Designing a minibinder against a polyketide cyclase

The binder covers a largely hydrophobic surface on a polyketide cyclase from Pseudomonadota. The patch is a helical stretch rich in aromatic and aliphatic side chains, bordered by loops and a few arginines. A 70-residue minibinder meets it mainly with its first two helices. All structures and binding outcomes here are computer predictions, not measurements.

Target sequence: MTEYRLLTIWRIEAPLEAVYAAIHDSPRWPDWWPGVQKVELVSTGDADGVNSVLRYFLHGRLPYRMAFEVRATRIEKCVAIEGSVQGDLAGIGRWRFSRQGEVSIVEYEWHVLGTRWWMKLIAPFARPMFIRNHGIVMRQGAEGLARRLGAPLVSQENIDLMAEA

Starting binder sequence: MKLSKEELYDLFAKGLPIVKKNGDKEDIKQFVEVMKAIVVYSHGDLNEEFYEMFKKIIEAQGLDPDDYFV

The predicted pose of the binder on its target:
């Protein structure tokens, strides 16, 4: 299996409530996030959205497309959105929201394994490609969100938590 | 890691029989898709030369290349 532990940090000079709302409304991500092809509701969750299942179709700059489903496991307004990931990837996606002065801070942790047994055959050669593509998609998200909100993007970072551990 | 044409040939030619023998149709399809992506990552484009290389390897396994290229 191929494991990825990636951390993204966005800093945007926009109200935290607006940043949270845009990220929480993932079916609308394709409107502002170029790397997101489509997000489909598979099943509704409870009144707060926990246990909802959405299917994500992504494509970065590579011909390979990823499809996976996320079941929401935690939704706390303006604090956290977390979900379990299944499909071509298995693991956890975790959004965290905070504010420092006028800057909203979004942290996104992506800890997943490739579910296809054959990925081991190519993992050393494919890993840099997938990490680079993830970074491109996340940068597009940061820039897209800032543009949608009419707000300055202060910074965005993508960190491979497994690199030089 | 960016791979040379020779390294890509070797990886695909050795890998595809293993995936065909041990995997289902979806495994084979996705393995080919990731190999295409590695070509694009390493060389910028899935040009005619790489297409013909992939086609020959796919045909050698008794598979139809048209199932893996649009």

Each step mutates the template, meaning the best binder so far, and is compared with it.

1. Q: Binder Ala37, in helix 2, rests against target Pro63 and Met129. What does A37S do? A: It is expected to enhance affinity, and it enters the template. Serine touches target Leu62 and Met129 and hydrogen-bonds to the backbone of Tyr64. A small hydroxyl probably suits this spot because it can reach the loop backbone without crowding it.

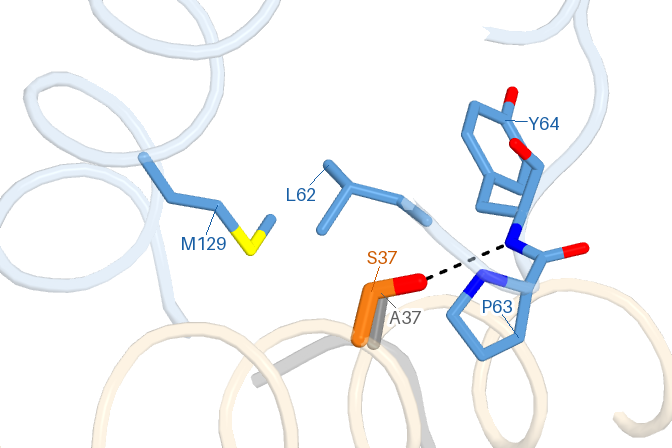
A37S near target Leu62, Pro63, Tyr64 and Met129, with the old side chain gray, the new one orange and target residues blue. Here and below, any dashes link polar atoms that lie close in one sampled model; the discussion ignores those that don't recur across predictions.

2. Q: In helix 2, Glu26 has no steady partner, while Ile38 contacts target Ile122 and Met129. How do E26D and I38L fare? A: The pair is expected to enhance affinity, so both are kept. Asp26 forms a salt bridge with target Arg116, as does binder Asp27, and Leu38 meets target Phe125 and Met129. The added charge pairing is a plausible cause, though neither mutation is tested alone.

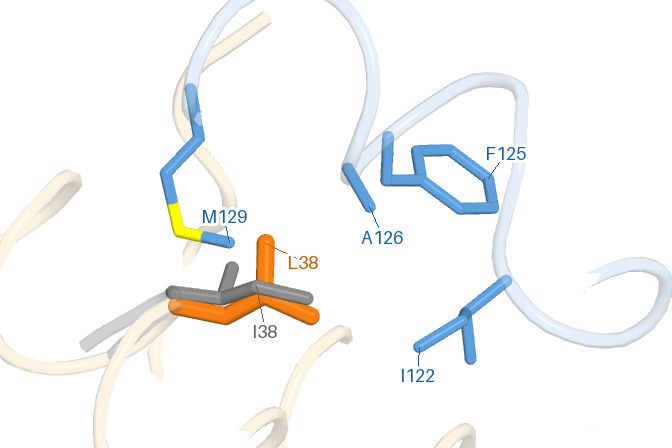
I38L beside target Ile122, Phe125, Ala126 and Met129.

3. Q: Ile18, in helix 1, touches target Trp117 and Leu121; Val34, in helix 2, sits among target Tyr64, Trp118, Ile122 and Phe130. What follows from I18A with V34R? A: They are expected to reduce affinity sharply, and the template stands. No reliable binding arrangement emerges. Forcing a long, charged arginine into a hydrophobic cluster is probably costly, and alanine may also give up useful packing.

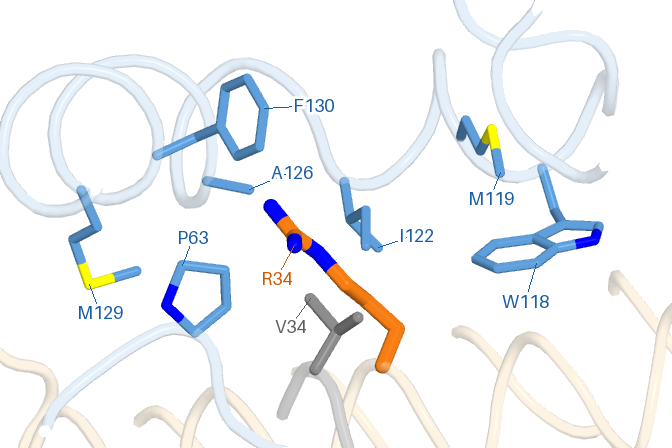
V34R amid target Trp118, Ile122, Met129 and Phe130.

4. Q: Leu3, in the N-terminal loop, leans on target Phe125, and Tyr41, in helix 2, on target Pro128, Met129 and Arg132. What about L3A with Y41R? A: A large reduction in affinity is expected, and both are dropped. The binder's placement becomes uncertain. Likely reasons are lost nonpolar surface and a positive charge placed near target Arg132.

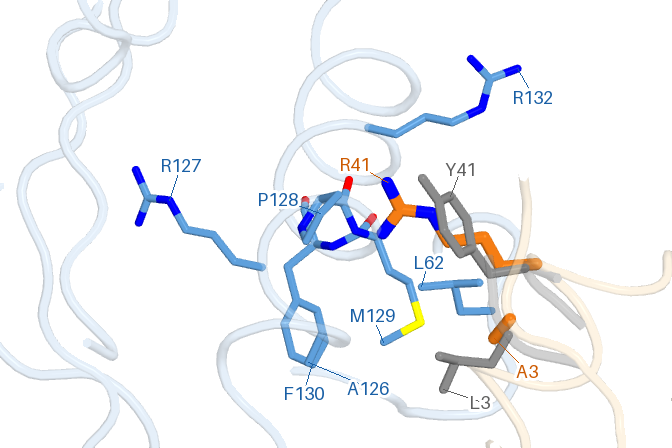
Y41R and L3A, with the variant overlaid on the earlier design's pose, near target Pro128, Met129 and Arg132.

5. Q: The terminal Met1 touches target Phe125, and Gly15, in helix 1, only grazes target Leu121. How do M1A and G15V change things? A: Enhanced affinity is expected, and both join the template. Ala1 just brushes target Pro128, while Val15 settles against target Leu121 and Ile122, and binder Phe31 regains contact with Ile122. Valine may fill a gap left by glycine, but the credit cannot be divided.

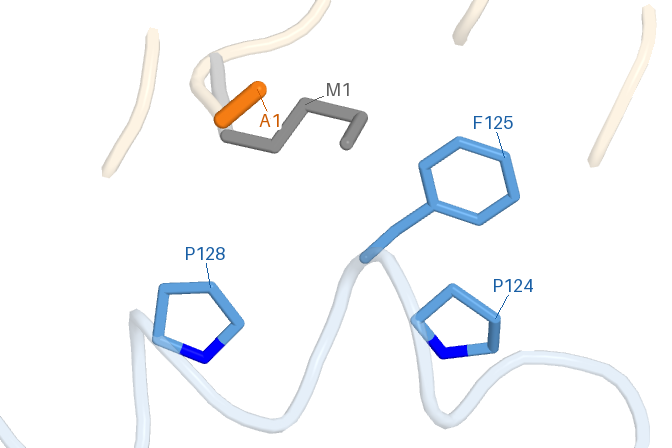
M1A near target Pro124, Phe125 and Pro128.

6. Q: In helix 2, Glu33 lies against target Tyr64, whose backbone hydrogen-bonds to Ser37. What happens with E33W and S37I? A: This combination is expected to reduce affinity and is discarded. Trp33 spreads over target Tyr64, Arg65 and Met66, but Ile37 cannot make the hydrogen bond, and binder Val34, Lys36 and Val40 lose contacts with target Tyr64 or Pro63. The extra bulk probably disturbs the fit against this loop.

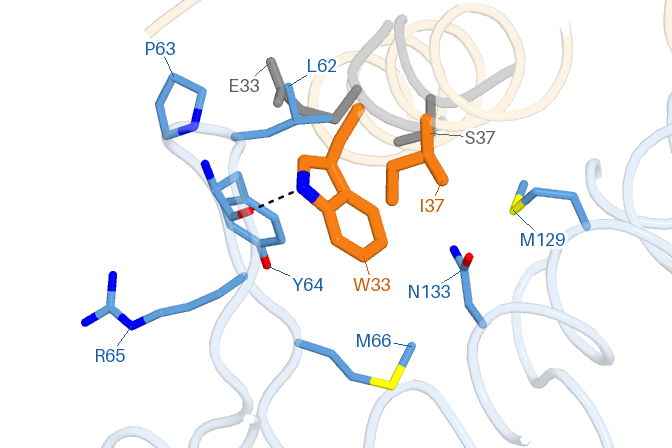
S37I and E33W beside target Leu62 through Met66 and Met129.

7. Q: Ile18 touches target Trp117 and Leu121, and Gln30, in helix 2, touches target Tyr64, Arg116 and Trp118. What do I18Y and Q30Y bring? A: They are expected to reduce affinity, so neither stays. Tyr18 only skims target Trp117, and Tyr30 trades target Tyr64 for Asp88. The Ser37 hydrogen bond also disappears, suggesting that the rings shift the binder's seating.

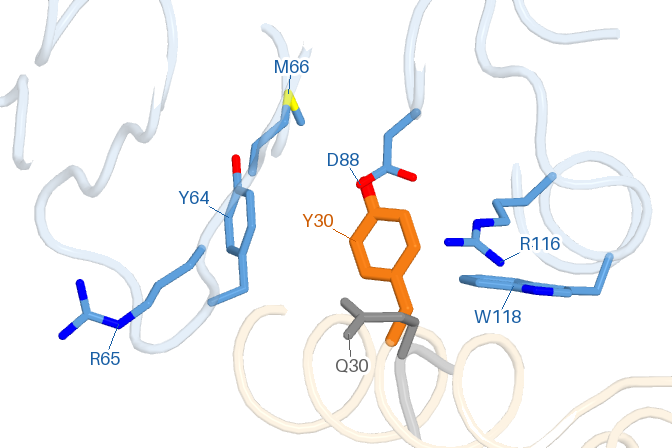
Q30Y among target Tyr64, Asp88, Arg116 and Trp118.

8. Q: With Ile18 on target Trp117 and Leu121, and Tyr41 on target Pro128, Met129 and Arg132, what comes of I18G and Y41Q? A: The expected reduction in affinity is steep, and the template is unchanged. Gly18 hardly reaches the target. Gln41 keeps target Met129 and hydrogen-bonds to Arg132 but loses Pro128. That bond apparently cannot offset the packing lost at the two sites.

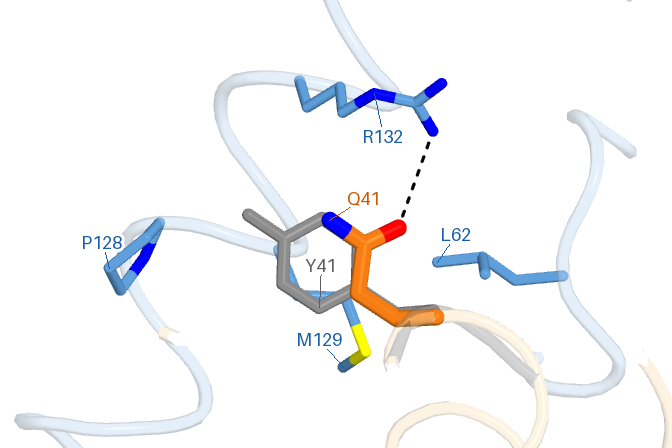
Y41Q near target Pro128, Met129 and Arg132.

9. Q: In helix 1, Leu11 contacts target Ile122 and Phe125, while Ile18 contacts target Trp117 and Leu121. How do L11Y and I18P perform? A: Both are set aside, as they are expected to reduce affinity greatly. Tyr11 and binder Phe31 lose target Ile122, and Pro18 makes only a glancing contact with target Trp117. Proline lacks a backbone NH and may also distort the helix.

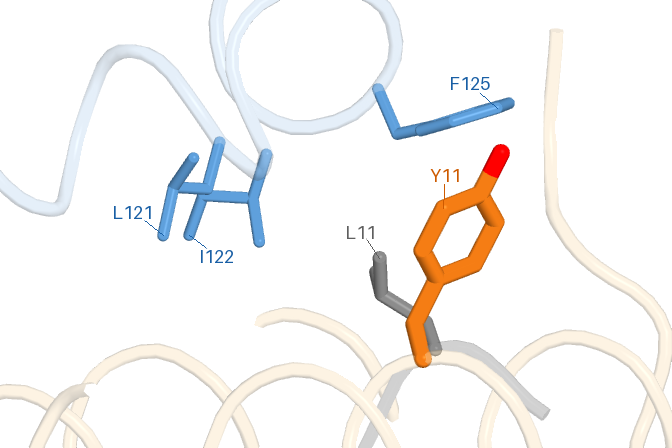
L11Y beside target Leu121, Ile122 and Phe125.

10. Q: Binder Asp64 lies in a loop and has no lasting contact with the target. Does D64N matter? A: It is expected to leave affinity about the same and is not adopted. Asparagine finds no partner either, so this charge probably has little bearing on the interface.

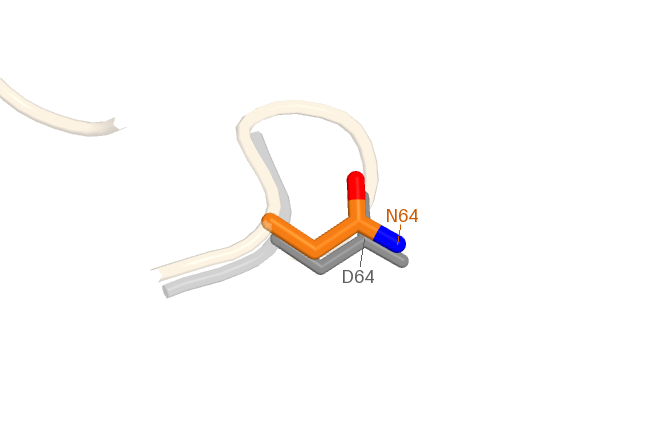
D64N, with no target residue close enough to be drawn.

11. Q: The ring of Tyr41 covers target Pro128, Met129 and Arg132. What is the effect of Y41G? A: This single mutation is expected to reduce affinity severely and is rejected. Gly41 offers only a backbone hydrogen bond to target Arg132, and binder Phe31 loses target Ile122. The tyrosine's broad surface seems to anchor this end of helix 2, which may also help explain steps 4 and 8.

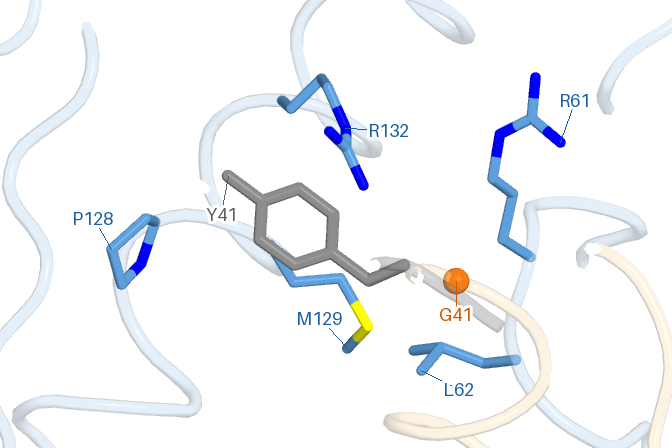
Y41G near target Pro128, Met129 and Arg132.

12. Q: Ile18 and Asn22, in helix 1, both touch target Trp117, and Ile18 also reaches Leu121. What results from I18Q with N22L? A: Little change in affinity is expected, so the template remains. Gln18 retains target Leu121, and Leu22 lies against Trp117. Position 18 evidently need not be isoleucine, although Leu22 may be compensating.

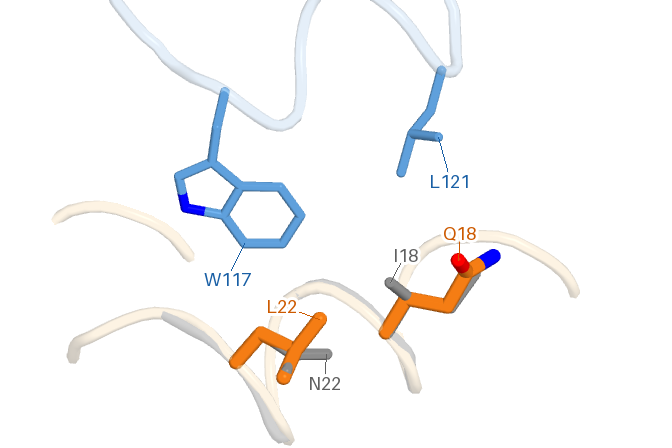
I18Q and N22L beside target Trp117 and Leu121.

13. Q: Val15 contacts target Leu121 and Ile122, while Glu48, in helix 3, has no steady partner. What do V15Q and E48D do? A: Affinity is expected to hold roughly level, and neither is carried forward. Gln15 loses target Ile122 but still touches Leu121 and hydrogen-bonds to its backbone, perhaps an even trade. Asp48 stays out of contact.

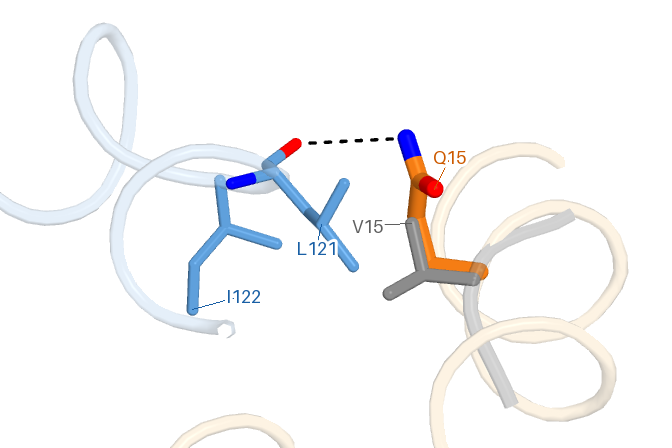
V15Q next to target Leu121 and Ile122.

14. Q: Val34 nestles among target Tyr64, Trp118, Ile122 and Phe130, and Ser37 bonds to the Tyr64 backbone. How do V34L and S37R turn out? A: They are expected to reduce affinity drastically and are not kept. Leu34 exchanges target Tyr64 for Met129. Arg37 touches both of those but lacks the hydrogen bond, and binder Lys36 and Val40 leave target Pro63. As in step 6, larger side chains probably crowd the loop.

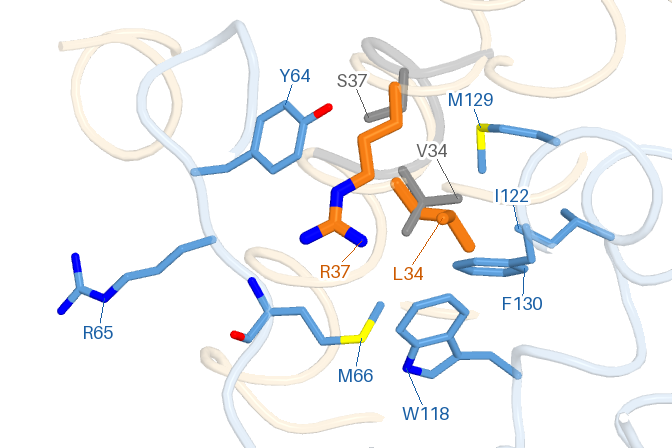
V34L and S37R among target Tyr64, Trp118, Ile122, Met129 and Phe130.

15. Q: Ala1 lightly brushes target Pro128, and Leu38 now contacts target Met129. What follows from A1G and L38I? A: The template stays, since affinity is expected to be essentially unchanged. Gly1 grazes target Phe125 and Pro128, and Ile38 meets target Ala126 and Met129. Either isomer seems to serve at 38, hinting that E26D mattered more in step 2.

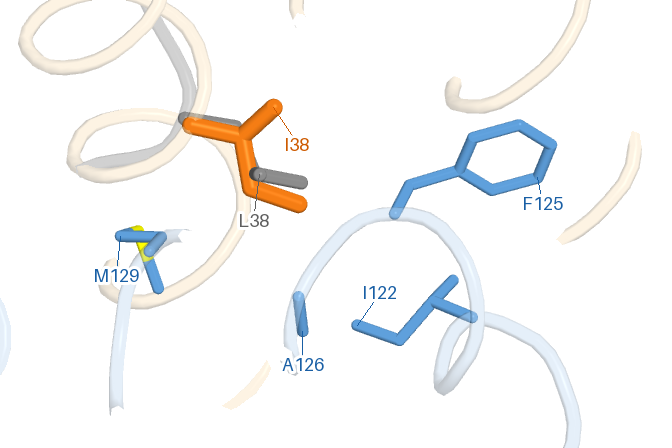
L38I near target Ile122, Phe125, Ala126 and Met129.

16. Q: Leu11 rests on target Ile122 and Phe125, and Lys36, in helix 2, on target Pro63. What happens with L11Q and K36F? A: Reduced affinity is expected, and both are dropped. Phe36 keeps target Pro63, and binder Gln30 gains hydrogen bonds to target Asp88 and the Arg65 backbone. However, Gln11 and binder Phe31 lose target Ile122. A polar amide probably fits poorly on this hydrophobic patch.

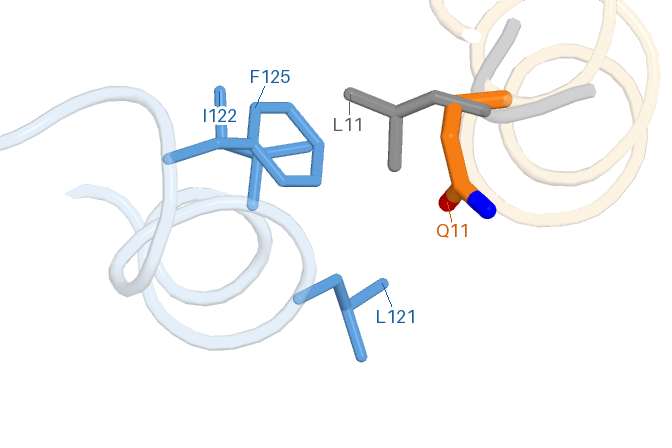
L11Q beside target Leu121, Ile122 and Phe125.

The best design is the template from step 5, carrying M1A, G15V, E26D, A37S and I38L. It is expected to bind far more strongly than the starting binder, and its interface is modelled with confidence.

Final binder sequence: AKLSKEELYDLFAKVLPIVKKNGDKDDIKQFVEVMKSLVVYSHGDLNEEFYEMFKKIIEAQGLDPDDYFV

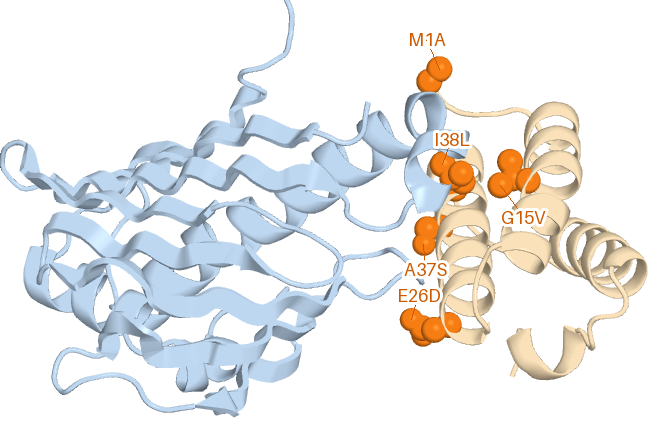
The whole final complex, with the target pale blue, the binder pale orange and side chains that differ from the start as orange spheres.

The predictions favor a binder that covers the target's helical patch with well-fitted nonpolar side chains: Leu11 on target Ile122 and Phe125, a compact Val34 among target Tyr64, Trp118, Ile122 and Phe130, and leucine or isoleucine at 38 on target Met129. The clearest single-mutation evidence supports tyrosine at 41, across target Pro128, Met129 and Arg132, and serine at 37, bonded to the target's Tyr64 backbone. Aspartates at 26 and 27 complement target Arg116. Positions 15 and 18 appear to accept either a branched hydrophobic residue or glutamine against target Leu121.

The predictions disfavor removing the ring at 41. On evidence from paired mutations, they also argue against bulk at 37, arginine at 34, tyrosine or glutamine at 11, and very small residues, proline or tyrosine at 18.